A tyrosine on a helix of the target, a DUF2508 domain-containing protein from unclassified Candidatus Epulonipiscium, lay amid leucines and a phenylalanine in a hydrophobic site with charged edges. The binder was a nanobody (VHH).

Target sequence: MFLDIFKRRKEKKQSIEAQILSEEVSKVQEKLAATLCQFEDTTDHELLDYYTYYYKANEIRHTYLMRKLKEVYYK

Starting nanobody sequence: QLQLVESGGGLVQAGGSLRLSCTASGSTGRMGWFRQGPGKEREFVAYISTSDGSTYYADSVKGRFTISRDNAKNTLYLQMNSLKSEDTAVYYCAALYELGGYIRGVWGKGTRVTVSS

Here is the predicted structure of the unmutated complex.
């Protein structure tokens, strides 16, 4: 009984943490999907710089969030 | 210059399935599928990351379509199940790649999918 209480509390904390991280992953995935549409044939270097930085920043955030999500499931 | 070649489109009955393929001539970053239905604007369908294999789907296809990639062949797949008339479109492969320190995009020529009632 006592161990069951601790097990349920740990499982609830992991579920809440995973839900928060999954929502953040979904938001970043939407941004990355929009980036695929935004890279058209353009020669404007300012736009290319903007889209390049925007893409790279969101890829880094996606990698970070996926690592954190994996840590929640494999703790 | 990077090129994308799609194949696998055709005529299929509602409820049926098709598998689209897209082969890239070189290394890419994220790849994805878009589609343009009659009288509509081009819309996002799905993408996949080459770095970790993560995927994302438009709500209209979630649970029916599966995107996958064979990195060794530089080939992107779209498995389309439970097809509906609303899925009738030209399907375009798209990829991001790096050139000269910039991220660039490329589109394939498209493959037509027609879903009959």
């Amino acid at each position: 009984m006592f161990l069951d209480i601790f097990k349920r509390r740990k499982e609830k904390k992991q579920s809440i943490e995973a839900q928060i991280l999954s929502e953040e992953v979904s938001k970043v995935q939407e941004k990355l999907a929009a980036t695929l549409c935004q890279f058209e044939d353009t020669t404007d270097h300012e736009l290319l710089d903007y889209y390049t930085y925007y893409y790279k920043a969101n890829e880094i955030r996606h990698t970070y969030l996926m690592r954190k999500l994996k840590e929640v499931y494999y703790k | 210059q990077l090129q994308l070649v799609e194949s696998g489109g055709g005529l299929v009955q509602a409820g049926g399935s098709l598998r689209l393929s897209c082969t890239a001539s070189g290394s890419t970053g994220r790849m994805g599928w878009f589609r343009q239905g009659p009288g509509k604007e081009r819309e996002f369908v799905a993408y996949i990351s080459t770095s970790d294999g993560s995927t994302y789907y438009a709500d209209s296809v979630k649970g029916r379509f599966t995107i996958s990639r064979d990195n060794a062949k530089n080939t992107l797949y779209l498995q389309m199940n439970s097809l509906k008339s609303e899925d009738t479109a030209v399907y375009y492969c798209a990829a991001l790649y790096e050139l000269g320190g910039y991220i660039r995009g490329v589109w394939g020529k498209g493959t037509r999918v027609t879903v009959s009632s």

All structures and binding effects described here were computed, and none was measured experimentally. Residues were numbered sequentially along each chain, without an antibody numbering scheme. Every mutation was made in the binder, and each variant was compared with the parent sequence, the best design up to that point.

The mutation p.Arg30Gly was predicted to be harmless, though no improvement, and was not kept. Arginine had rested against target Leu32 and Tyr55 and formed a salt bridge with Glu59, whereas glycine offered only a backbone hydrogen bond to Tyr55. New contacts, from binder Leu96 to target Thr35 and from binder Tyr102 to target His45, may have offset the loss.

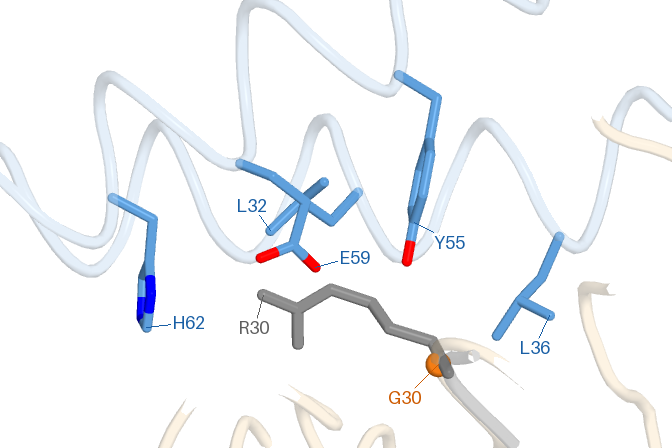
The p.Arg30Gly site with target Leu32, Tyr55 and Glu59, with the old side chain in gray, the new residue in orange and target residues in blue. Dashes in these pictures mark polar contacts in a single prediction; the description keeps to bonds found in a majority of the models.

The variant p.Ile103Leu was computed to be unfavorable. Isoleucine had nestled among target Phe39, Thr52, Tyr55 and Lys56, with a backbone hydrogen bond to Thr52. With leucine, the binder could not be placed reliably. Both side chains are hydrophobic and equal in size, so the position of the branch probably mattered.

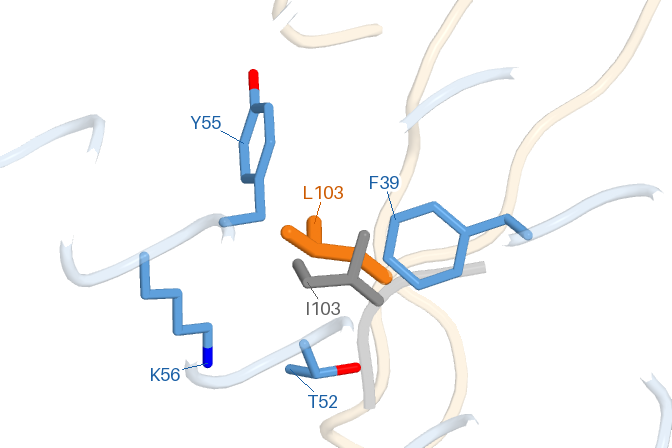
The p.Ile103Leu site with target Phe39, Thr52, Tyr55 and Lys56.

Next, p.Tyr56Gln was predicted to be harmful. The tyrosine had covered target Gln29, Glu30 and Ala33 and hydrogen-bonded to Glu30. The variant yielded no dependable binding geometry, perhaps because glutamine, although able to hydrogen-bond, lacks a broad ring to lay against a helix.

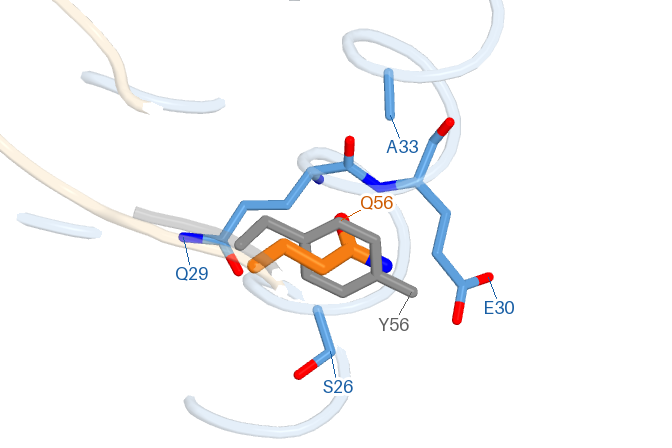
The p.Tyr56Gln site with target Gln29, Glu30 and Ala33.

At the same position, p.Tyr56Trp was computed to be unfavorable, and the binder's placement was again uncertain. Aromatic character alone seemed insufficient: tryptophan is bulkier and lacks the hydroxyl that could reach target Glu30.

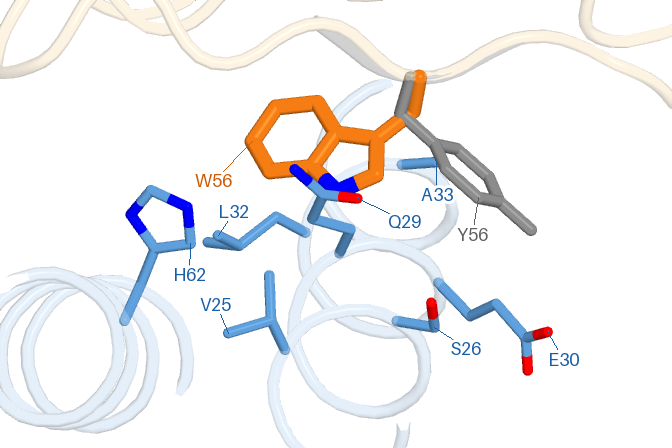
The p.Tyr56Trp variant laid onto the parent pose, near target Gln29, Glu30 and Ala33.

The substitution p.Tyr56Pro was predicted to be harmful. No trustworthy complex emerged, but proline would be expected to forfeit both the aromatic packing and the hydrogen bond while constraining the backbone. The starting design remained the parent sequence.

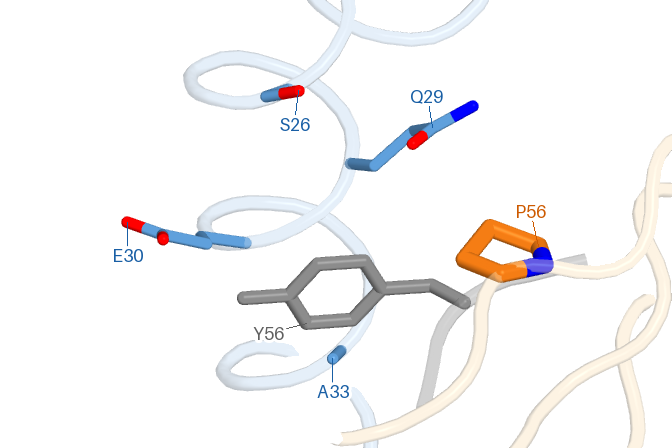
The p.Tyr56Pro site with target Gln29, Glu30 and Ala33.

Together, p.Gly29Glu and p.Leu96Val were computed to be favorable, and both were carried forward. Glutamate leaned on target Tyr55, where glycine had made no lasting contact. Valine kept leucine's contacts with target Leu36 and Tyr55 and exchanged Phe39 for Thr35. Wider coverage of Tyr55 or a more compact hydrophobic fit could have helped, but the contributions were not separated.

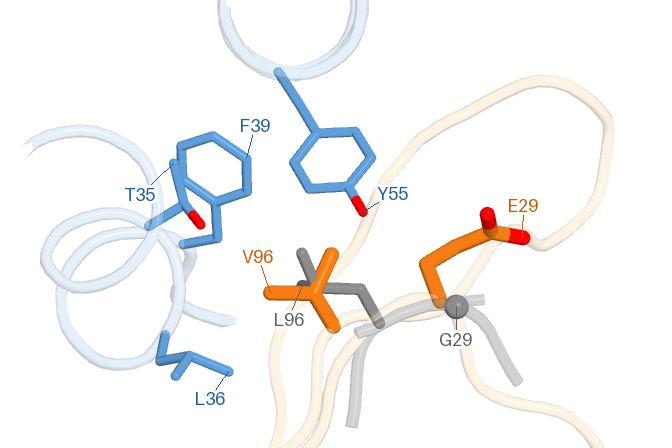
The p.Gly29Glu and p.Leu96Val sites with target Thr35, Leu36, Phe39 and Tyr55.

Combining p.Ile103Leu with p.Arg104Tyr was predicted to be very harmful. Isoleucine had engaged target Phe39, Thr52 and Tyr55, while arginine had only grazed Phe39, Thr42 and Leu48. The variant could not be positioned with confidence. The earlier result made leucine a likely contributor, without excluding an effect of tyrosine.

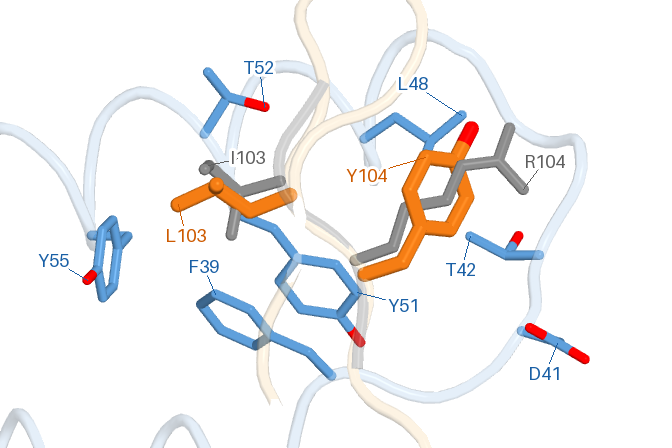
The p.Ile103Leu and p.Arg104Tyr variant laid onto the parent pose, near target Phe39, Leu48, Thr52 and Tyr55.

The pair p.Thr55Leu and p.Tyr102Ile was computed to be unfavorable. Leucine made a backbone hydrogen bond to target Gln29, which threonine had scarcely reached. Tyrosine had lain against target His45, Leu48 and Asp49 and hydrogen-bonded to His45, whereas isoleucine merely brushed Asp49 and Thr52. That lost reach was a plausible cause, although neither mutation was tested alone.

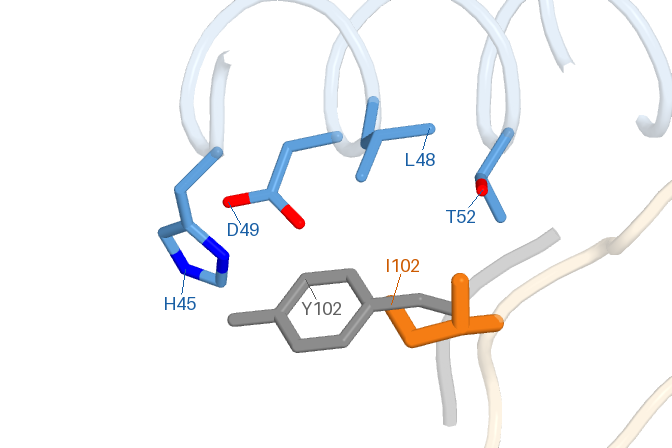
The p.Tyr102Ile site with target His45, Leu48, Asp49 and Thr52.

On its own, p.Tyr102Arg was predicted to be harmful. Arginine preserved the packing and hydrogen bond with target His45 and formed a salt bridge with Asp49, but gave up Leu48. The charge pair apparently did not compensate for the ring.

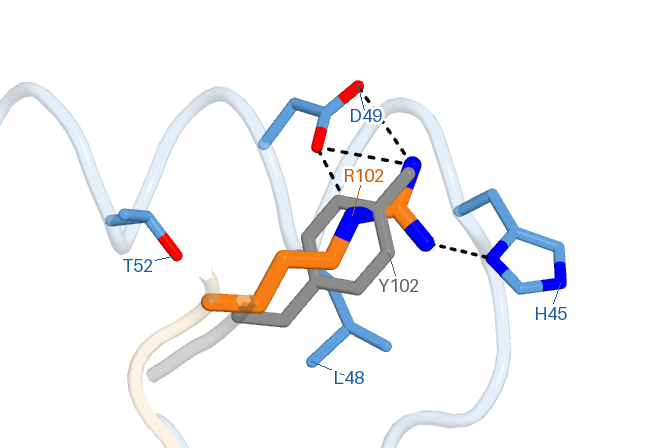
The p.Tyr102Arg site with target His45, Leu48 and Asp49.

The mutation p.Arg30Leu was predicted to be helpful and entered the parent sequence. Leucine surrendered the salt bridge with target Glu59, retained Leu32, and added Leu36 and Tyr55. Binder Arg104 also settled against target Leu48. Taken with the neutral glycine result, this suggested that the salt bridge was dispensable and that a nonpolar side chain better matched this hydrophobic patch.

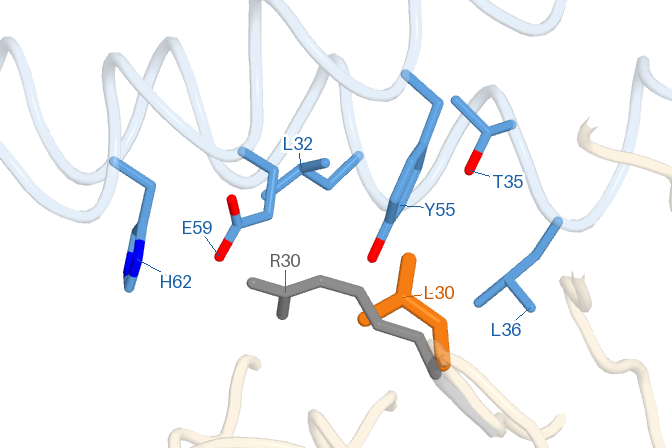
The p.Arg30Leu site with target Leu32, Leu36, Tyr55 and Glu59.

Tested alone, p.Arg104Tyr was computed to be neutral and was not adopted. Tyrosine maintained the contact with target Leu48 but lost the salt bridge that arginine now made with Asp41. This tolerance pointed further toward p.Ile103Leu as the liability in the earlier pair, although the parent sequence had since changed.

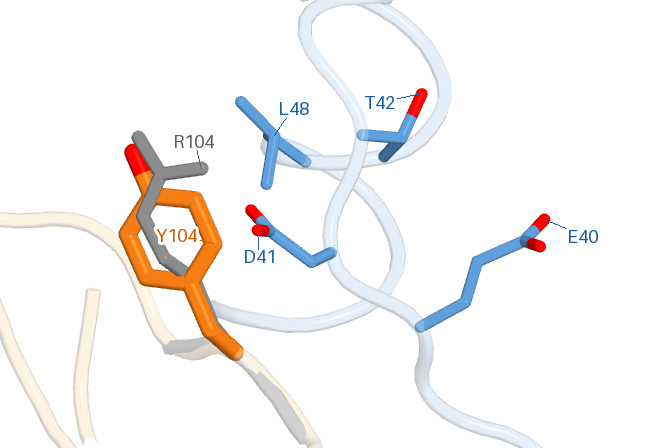
The p.Arg104Tyr site with target Asp41 and Leu48.

Repeated in the updated parent sequence, p.Tyr102Arg was computed to be strongly unfavorable. Like tyrosine, arginine touched target His45 and Leu48, and it formed a salt bridge with Asp49. However, binder Ala94, Val96 and Trp107 lost their respective contacts with target Leu36, Thr35 and Cys37. A locally reasonable substitution thus appeared to disturb packing elsewhere.

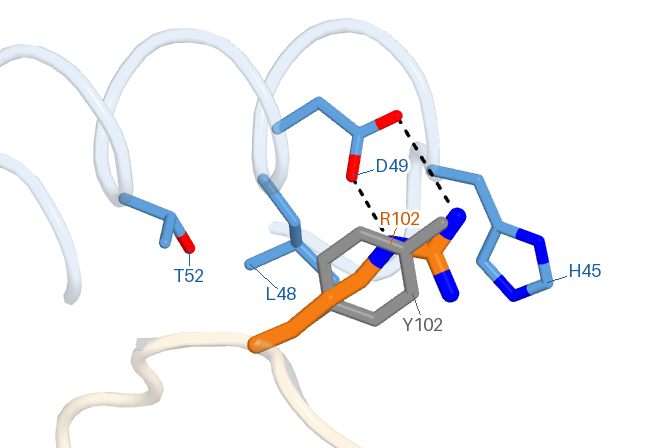
The p.Tyr102Arg site with target His45, Leu48, Asp49 and Thr52.

A variant carrying p.Ala94Tyr and p.Ile103Tyr was predicted to be very harmful. Binder Tyr94 kept alanine's contact with target Leu36 and hydrogen-bonded to its backbone, while binder Tyr103 kept isoleucine's contacts and added target Lys56. Yet binder Glu29, Leu30 and Tyr47 parted from target Tyr55, Leu32 and Gln29, respectively. One or both larger rings may have propped the surfaces apart.

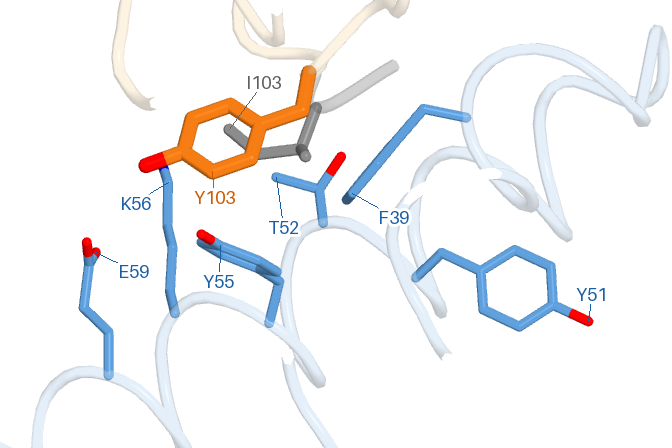
The p.Ile103Tyr site with target Phe39, Thr52, Tyr55 and Lys56.

The substitution p.Ala95Leu was computed to be strongly unfavorable. Alanine had made only glancing contact with target Leu36, and the variant had no well-defined bound arrangement. The contacts did not explain so large an effect, though leucine might have crowded the nanobody's own structure.

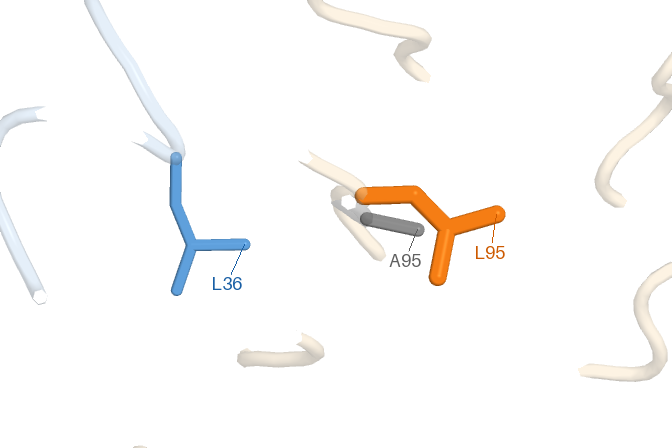
The p.Ala95Leu variant laid onto the parent pose, near target Leu36.

Introduced jointly, p.Glu29Leu and p.Tyr102Arg were predicted to be harmful. Leucine rested on target Tyr55 as glutamate had, and arginine again contacted target His45 and Leu48 and paired with Asp49. The outcome agreed with the other arginine variants at this position and left leucine's own effect unresolved.

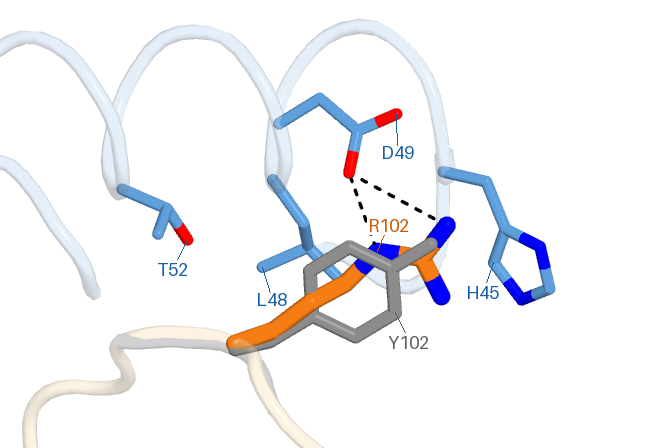
The p.Tyr102Arg site beside target His45, Leu48 and Asp49.

The combination of p.Tyr47Trp and p.Ile103Leu was computed to be highly unfavorable. Tyrosine had spanned target Gln29, Leu32, Ala33 and Leu36, and isoleucine had sat against Phe39, Thr52 and Tyr55. The new complex was too uncertain to interpret. Because leucine had already fared poorly alone, tryptophan's share could not be judged.

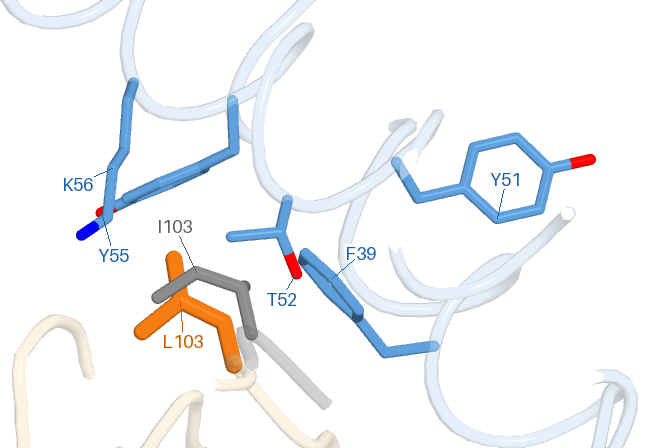
The p.Ile103Leu site with target Phe39, Tyr51, Thr52 and Tyr55.

The mutation p.Asp52Ser was predicted to be helpful and was retained. Aspartate had only skimmed target His62, and serine made no persistent contact. Hydrogen bonds appeared elsewhere, from binder Gln1 and Tyr97 to target Asp41 and between the backbones of binder Gly105 and target Glu40. The benefit was presumably indirect, perhaps through a shift in how the nanobody sat.

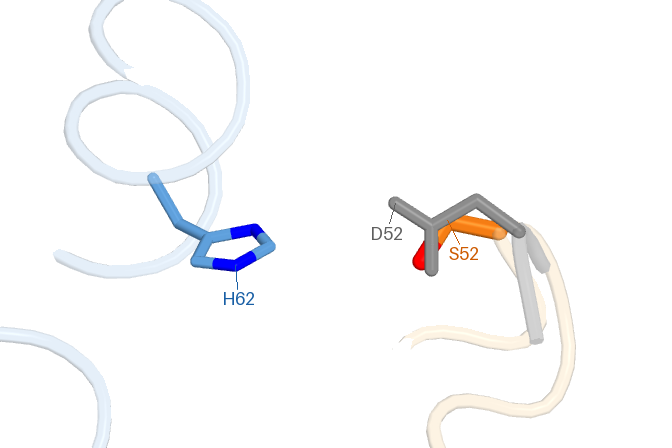
The p.Asp52Ser site with target His62.

The best design overall carried p.Gly29Glu, p.Arg30Leu, p.Asp52Ser and p.Leu96Val. It was computed to be far more favorable than the starting design, and its interface was predicted with confidence.

Final nanobody sequence: QLQLVESGGGLVQAGGSLRLSCTASGSTELMGWFRQGPGKEREFVAYISTSSGSTYYADSVKGRFTISRDNAKNTLYLQMNSLKSEDTAVYYCAAVYELGGYIRGVWGKGTRVTVSS

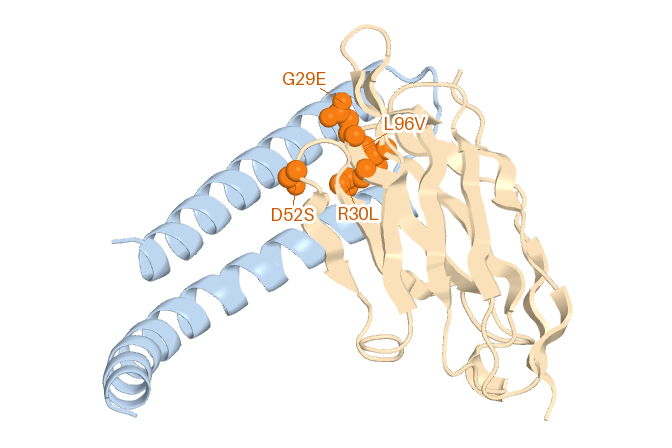
The final complex, with the target in pale blue, the binder in pale orange and side chains that differ from the start as orange spheres.

The predictions favored a binder that covered target Leu32, Leu36, Phe39 and Tyr55 with closely fitting aliphatic side chains: leucine at binder position 30, isoleucine at 103, and valine at 96, which arrived together with glutamate at 29. They favored flanking tyrosines at binder position 56, against target Gln29 and Glu30, and at 102, against target His45 and Leu48. Binder Phe34, Phe44 and Tyr47 also lined the interface but were not tested individually. Serine was preferred to aspartate at binder position 52, and position 104 accepted arginine or tyrosine.

The predictions disfavored leucine at binder position 103, every tested replacement of binder Tyr56 or Tyr102, and added bulk at 95 or at 94 and 103 together. Salt bridges to target Glu59 and Asp41 appeared expendable, and one to Asp49 did not make up for a lost ring, so predicted binding seemed to depend more on nonpolar fit than on charge pairing.